The target was a DUF1845 domain-containing protein from Photobacterium.

Target sequence: MIKKTHIINEIILHNKRLTTIWQHDYFKSKAIKHIDGLFVFNNIFSVYAYSTRKETSVTVAFARKASEKISNELAELRLFVRAKSQELNTLTDDIELLPFTPSNPQTVAFDREKLTPPNAALVKVFVAIDNYIVELNKARFNGDISPNECEAYRNHAFKQLNIKLNDIHKICINFHQIRKEQLQ

Starting minibinder: MDVPRFLRAFAQGLKNFDADEIRDMRESFKAARENAKDISPEEYNLFLLTIEVQLQQLERIKAAQ

Computed backbone of the complex, before any changes:
Amino acid sequence: MIKKTHIINEIILHNKRLTTIWQHDYFKSKAIKHIDGLFVFNNIFSVYAYSTRKETSVTVAFARKASEKISNELAELRLFVRAKSQELNTLTDDIELLPFTPSNPQTVAFDREKLTPPNAALVKVFVAIDNYIVELNKARFNGDISPNECEAYRNHAFKQLNIKLNDIHKICINFHQIRKEQLQ
Amino acid sequence: MDVPRFLRAFAQGLKNFDADEIRDMRESFKAARENAKDISPEEYNLFLLTIEVQLQQLERIKAAQ
């Protein structure tokens, strides 16, 4: 079904754990609540929207710096994933005996109206990590890495993603507290 | 506004940044003050002091390496 052919508000992920990191209750309606990508996505939007205010205040100054930091943290994570993909390429050859088809597609969504530059960077991080995971699975399928190596590389990427999500969340929570105190 | 609570929230928020990022925020705030009409000298000085305290803390941590 396609209603809008020009703008994408969905992406496809190929790993259940990555999908759960994006949306903690994707597979279970009563999943234990965790800080997930969707929650961080909404908070990034709130900080960015505040950062565009024209007034001179400590809270706006904080929001501007916070939004810049969030963008930089996401850019660092994207560079990390690119480096891991390049490292993986040194472990593989171009001999492909069987065609590889990514499996386990899950469609996840986000609010297109909240696609500020840092929000787009967050979505791009998830796409980059998904592409890396697909590359890892292909390398394992072709015998270029062992199942244990594949799992270790994947877990390392997930660890870095969770660290960054938590760091960004902390910045957003601190911003919300500053804003709350200004208003009172 | 409860000024002490606001300043504590701001100080906590500054811990998310390194010294260079905090210095950049300070200079941006000073430049904005030159064009701003609404921020009181007392509020301005309290915010700058909060920034300087955090920068001193970061410098002490670096020196203790």

All structures and binding effects here were predicted from computer-generated models of the interface, not measured.

## Positions 12 and 32

The first mutant changed Q to E at position 12 and A to T at position 32, and was predicted to underperform the starting design. Residue 12, in the binder's first helix, only grazed target N174 either way. In the second helix, T32 settled against target T56, but binder D24 stopped packing against target K65. These small shifts did not clearly explain the loss, and the starting design remained the current lead.

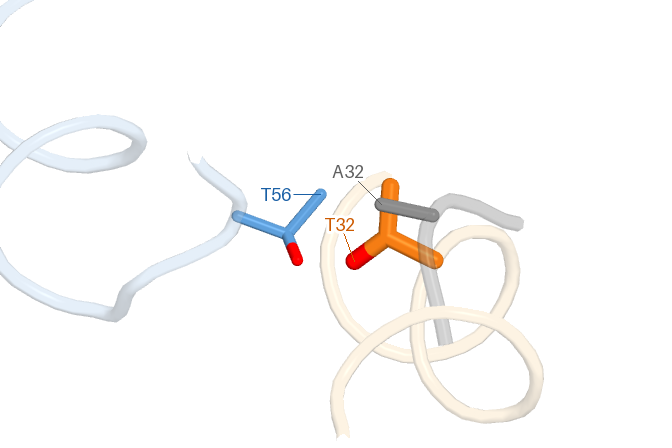
A to T at position 32 beside target T56, with the old side chain gray, the new one orange and the target blue. These views use one predicted model apiece and draw its polar contacts as dashes; the text follows the consensus of the predictions, so the two can differ.

## Positions 10 and 25

With F to R at position 10 and M to D at position 25, predicted affinity fell sharply. F10 had rested on target V58 and F62. Arginine still reached both, adding target I178 and a hydrogen bond to the V58 backbone, while D25 largely lost methionine's contact with target K65. The binder shifted, breaking its salt bridge to K65 and hydrogen bond to target N174. Placing charge among greasy residues may have been costly, though either change could have been responsible.

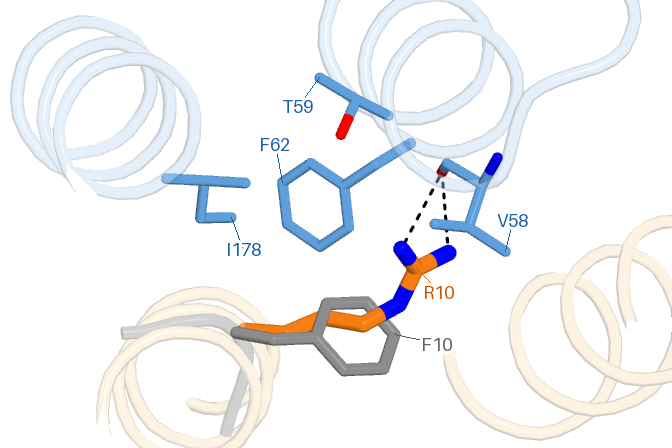
F to R at position 10, with target V58, T59, F62 and I178.

## Position 1

For the mutant with M to R at position 1, computed affinity declined. The backbone of M1 had hydrogen-bonded to that of target Q184, which arginine merely brushed. Binder F6 also lost contact with target V58, suggesting that the disturbance spread beyond the tip of the chain.

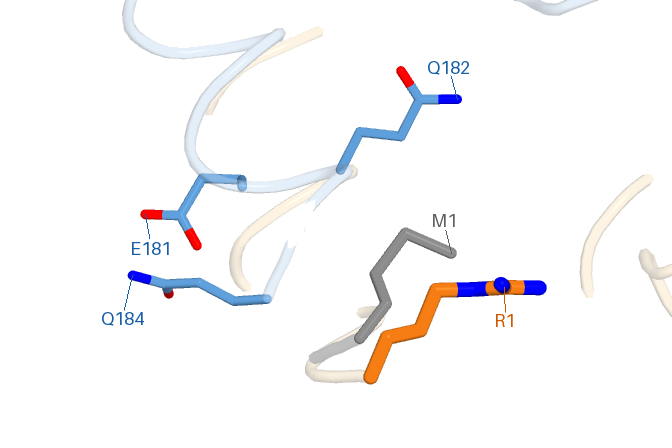
M to R at position 1, with target E181, Q182 and Q184.

## Position 45

Changing N to D at position 45 seemed to diminish affinity in the model. Neither side chain made a lasting contact with the target from this spot in the third helix, so the contacts left the result unexplained.

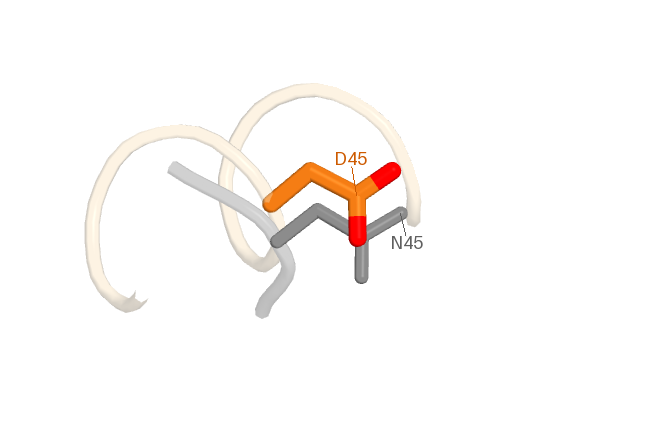
N to D at position 45, with no target residue near enough to draw.

## Positions 6 and 24

A mutant combining F to N at position 6 with D to L at position 24 was predicted to underperform the current lead. N6 hydrogen-bonded to the backbone of target I178 but lacked the ring's contact with target V58. Leucine could not keep D24's salt bridge to target K65, and the bridge from binder R5 to target E181 vanished too. Losing those charge pairs plausibly outweighed the new bonding.

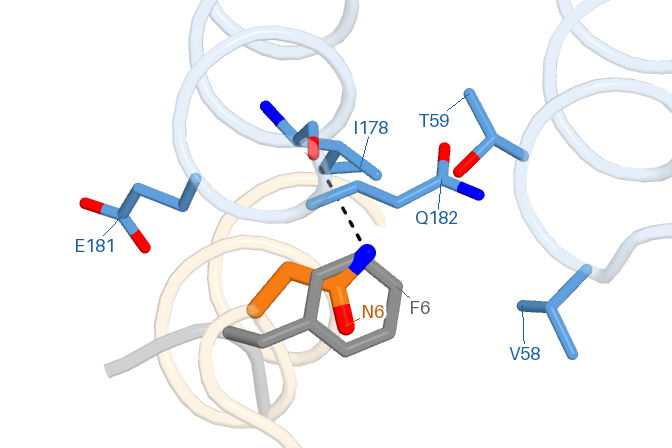
F to N at position 6, with target V58, I178, E181 and Q182.

## Positions 16 and 18

With N to S at position 16 and D to T at position 18, modelled affinity fell. Serine preserved the first helix's hydrogen bond to target N174 but, being shorter, no longer lay against target I171. Loop residue 18 made no stable target contact in either form. The missing packing was a possible cause, although the changes were never separated.

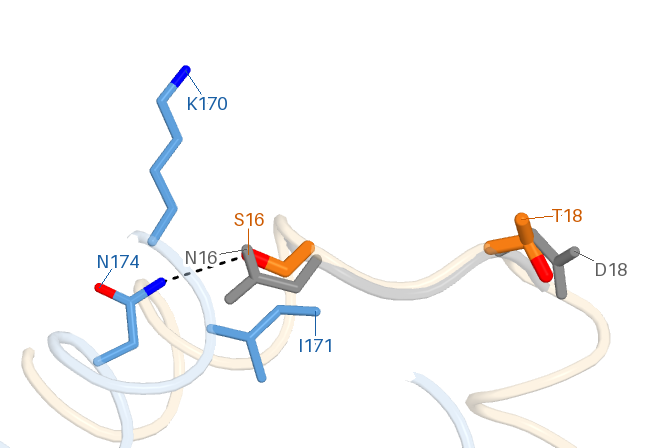
N to S at position 16 and D to T at position 18, with target K170, I171 and N174.

## Positions 10 and 32

For the pairing of F to I at position 10 with A to P at position 32, predicted affinity declined. Isoleucine kept target F62 but traded V58 for I178, and proline lost alanine's faint touch on target T56. Proline also tends to disrupt helices, so either it or the missing ring could have hurt.

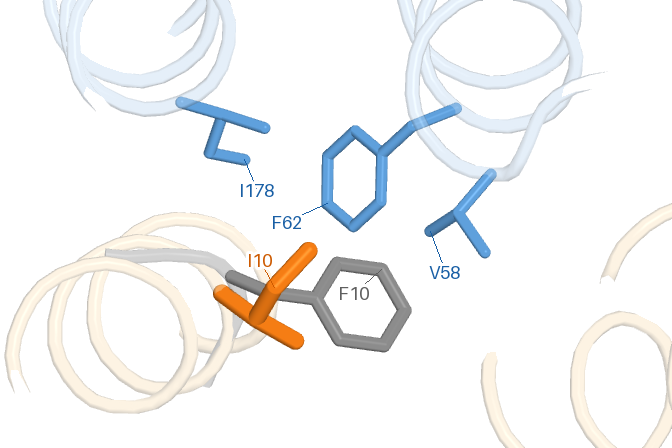
F to I at position 10, with target V58, F62 and I178.

## Positions 6 and 32

Changing F to L at position 6 and A to T at position 32 seemed to enhance computed affinity, and this mutant became the current lead. Leucine let go of target V58 but still nestled against I178, E181 and Q182. T32 had no consistent partner, while nearby binder N35 gained packing and a backbone hydrogen bond with target T56. A smaller hydrophobe at position 6 may have let the binder settle differently, but neither change was tested alone.

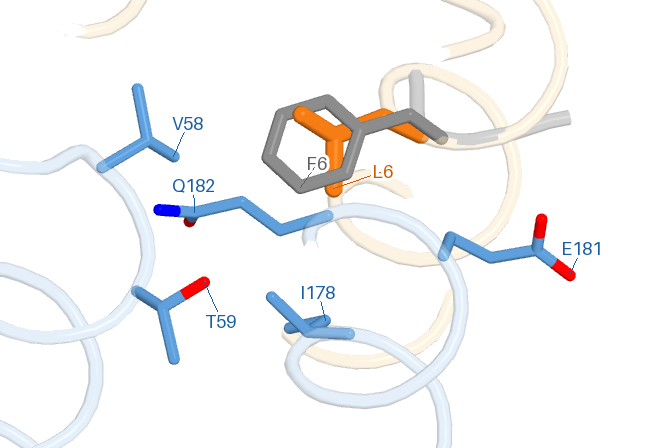
F to L at position 6, with target V58, I178, E181 and Q182.

## Positions 29 and 38

The mutant carrying F to I at position 29 and D to M at position 38 was predicted to trail the current lead by a wide margin. In the second helix, I29 kept the ring's contact with target A61 and added V58. In the following loop, M38 lost aspartate's contact with target S57. Packing increased elsewhere, so the contacts did not readily account for so large a drop.

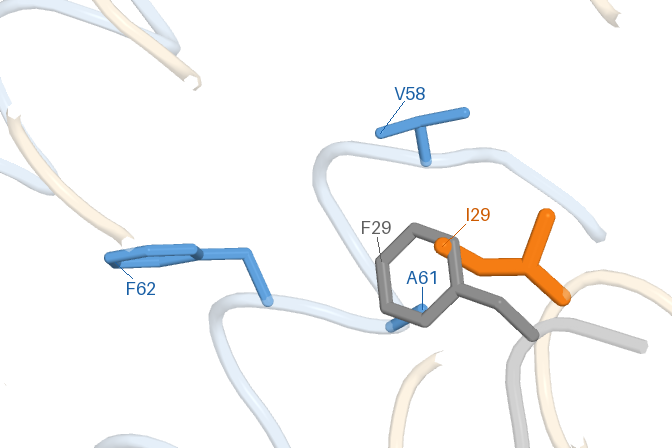
F to I at position 29, with target V58, A61 and F62.

## Position 10

With F to K at position 10, expected affinity fell. Lysine left target V58 and F62 and leaned on I178, which binder L6 stopped touching. Binder L14 and M25 picked up contact with F62, apparently without compensating. This lone change suggested that the hydrophobic patch preferred an aromatic ring, consistent with the earlier arginine and isoleucine mutants.

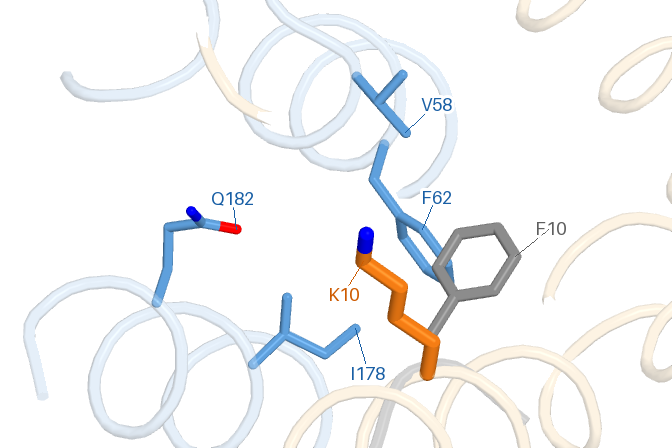
F to K at position 10, with target V58, F62, I178 and Q182.

## Position 36

For the mutant with A to I at position 36, predicted affinity improved. Alanine had scarcely reached target T56, whereas isoleucine fitted against both T56 and S57, loop against loop. The larger, branched side chain probably covered enough surface to offset the loss of binder N35's backbone hydrogen bond to T56. I36 joined L6 and T32 in the current lead.

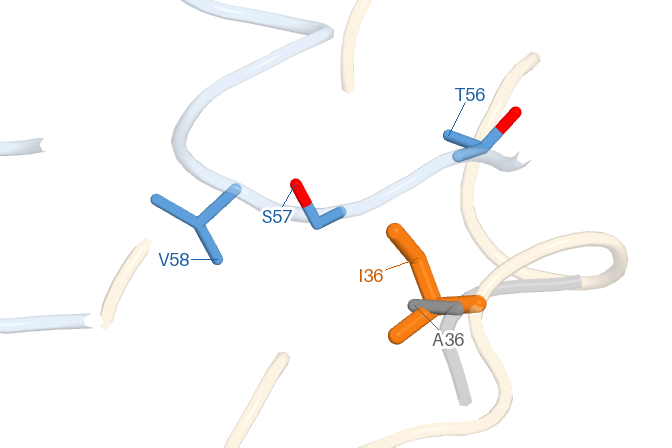
A to I at position 36, with target T56, S57 and V58.

## Positions 14 and 36

Changing L to F at position 14 and I to T at position 36 seemed to diminish modelled affinity greatly. In the first helix, F14 made fuller contact with target F62 than leucine had. However, T36 came away from target T56 and S57, and binder N16 lost its hydrogen bonds to target K69 and N174. That fitted a need for hydrophobic bulk at position 36, though F14 may have contributed.

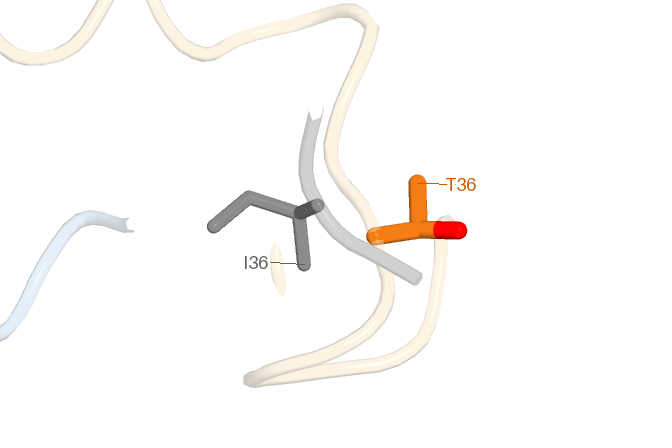
I to T at position 36, with the old binder overlaid on the new pose and no target residue near enough to draw.

## Position 12

The mutant with Q to H at position 12 was predicted to perform like the current lead, and was not kept. Both side chains only skimmed target N174, as might be expected at the interface's edge. Binder N16 lost its hydrogen bond to N174 with no evident penalty.

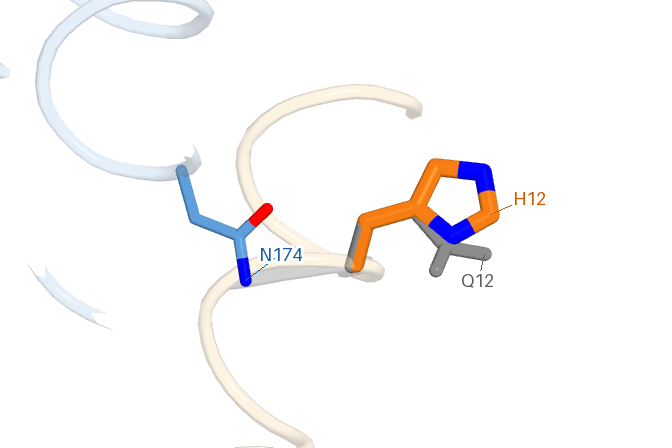
Q to H at position 12, with target N174.

## Position 9

With A to K at position 9, computed affinity stayed where it was, and the current lead kept alanine. From the first helix, A9 had sat against target Q177 and I178, while lysine lay along I178 and E181. It formed no salt bridge with that glutamate, so it apparently just exchanged comparable contacts.

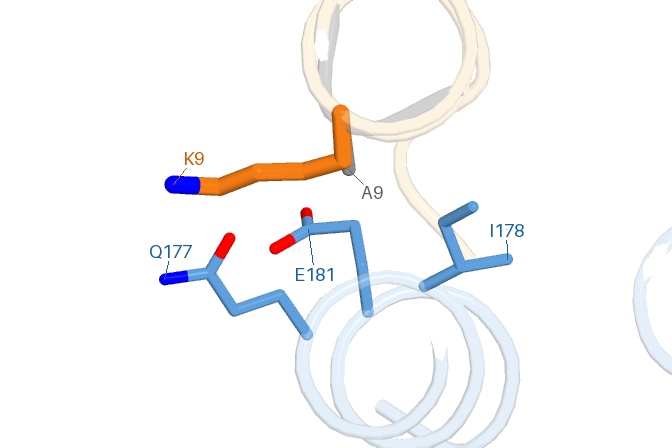
A to K at position 9, with target Q177, I178 and E181.

## Position 25

For the mutant with M to Q at position 25, predicted affinity held steady, and the change was not carried forward. Glutamine rested against target K65 from the second helix, as methionine had. Their similar reach may have mattered more than their different polarity.

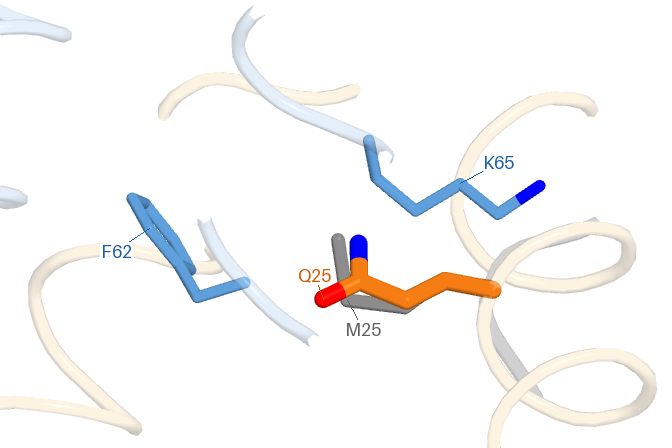
M to Q at position 25, with target F62 and K65.

## Positions 9 and 47

Changing A to R at position 9 and F to Y at position 47 seemed to cut predicted affinity steeply. Like lysine, arginine swapped target Q177 for E181 and kept I178. In the third helix, Y47 still met target V58, while binder N16 lost its hydrogen bond to target N174. Similar shifts had been tolerated before, so the contacts offered little explanation. A hydroxyl near hydrophobic V58 may have been unwelcome, but arginine could not be ruled out.

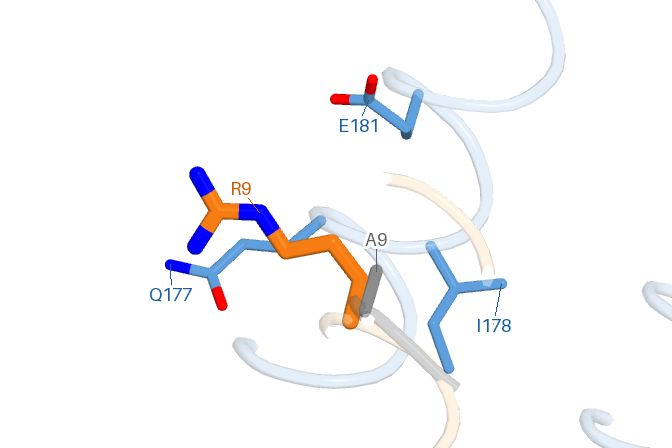
A to R at position 9, with target Q177, I178 and E181.

## Position 32

The mutant with T to D at position 32 was predicted to roughly match the current lead, which stayed in place. T32 had by now come to rest on target T56, whereas aspartate formed a salt bridge with target R64. Binder S28 and D38 also gained hydrogen bonds to target K65 and the V58 backbone, respectively. These polar contacts may only have repaid the cost of shedding water.

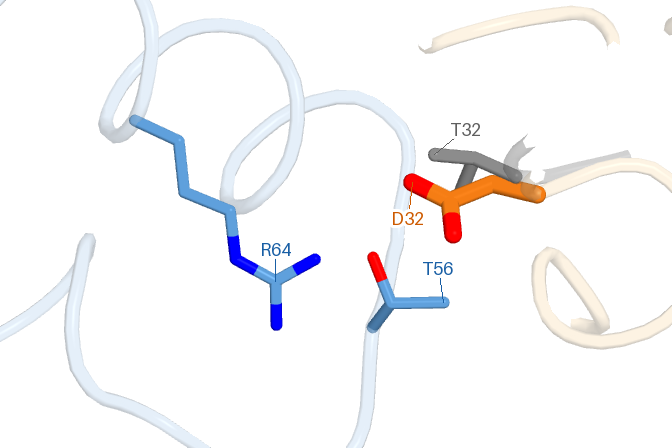
T to D at position 32, with target T56 and R64.

## What the predictions favored

The best design carried F to L at position 6, A to T at position 32 and A to I at position 36. It was predicted to bind far better than the starting design, with a confidently modelled interface.

Final sequence: MDVPRLLRAFAQGLKNFDADEIRDMRESFKATRENIKDISPEEYNLFLLTIEVQLQQLERIKAAQ

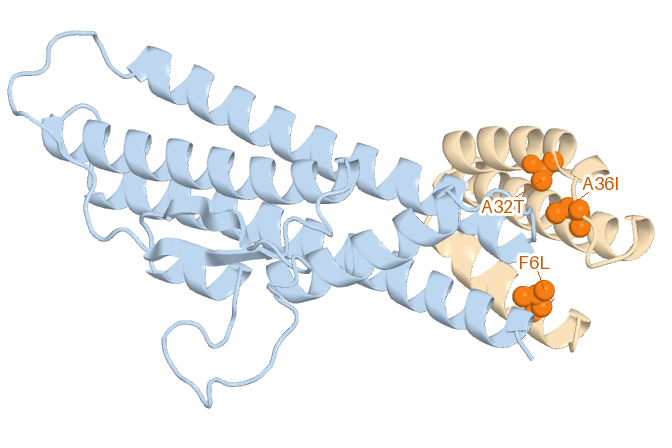
The final complex, with the target pale blue, the binder pale orange and the side chains that differ from the start as orange spheres.

The predictions favored hydrophobic cover for target V58, F62 and I178, including an aromatic ring at binder position 10 and, alongside T32, leucine at position 6. The clearest single gain came from isoleucine at position 36, against the target's T56 and S57 loop. The best design also kept F17 on the target helix from F62 to K69, F29 on target A61 and F47 on target V58, although F17 was never varied and the others changed only in pairs.

Around that core, binder R5, E21 and D24 paired with the opposite charges of target E181, K69 and K65, while binder M1 and N16 hydrogen-bonded to target Q184 and N174. Lysine at binder position 9, histidine at 12, glutamine at 25 and aspartate at 32 were tolerated without benefit.

The predictions disfavored positive charge at position 10, arginine at 1 and aspartate at 45. Less directly, the paired changes argued against shrinking residue 16 or 36, removing D24's charge, or putting proline in the second helix.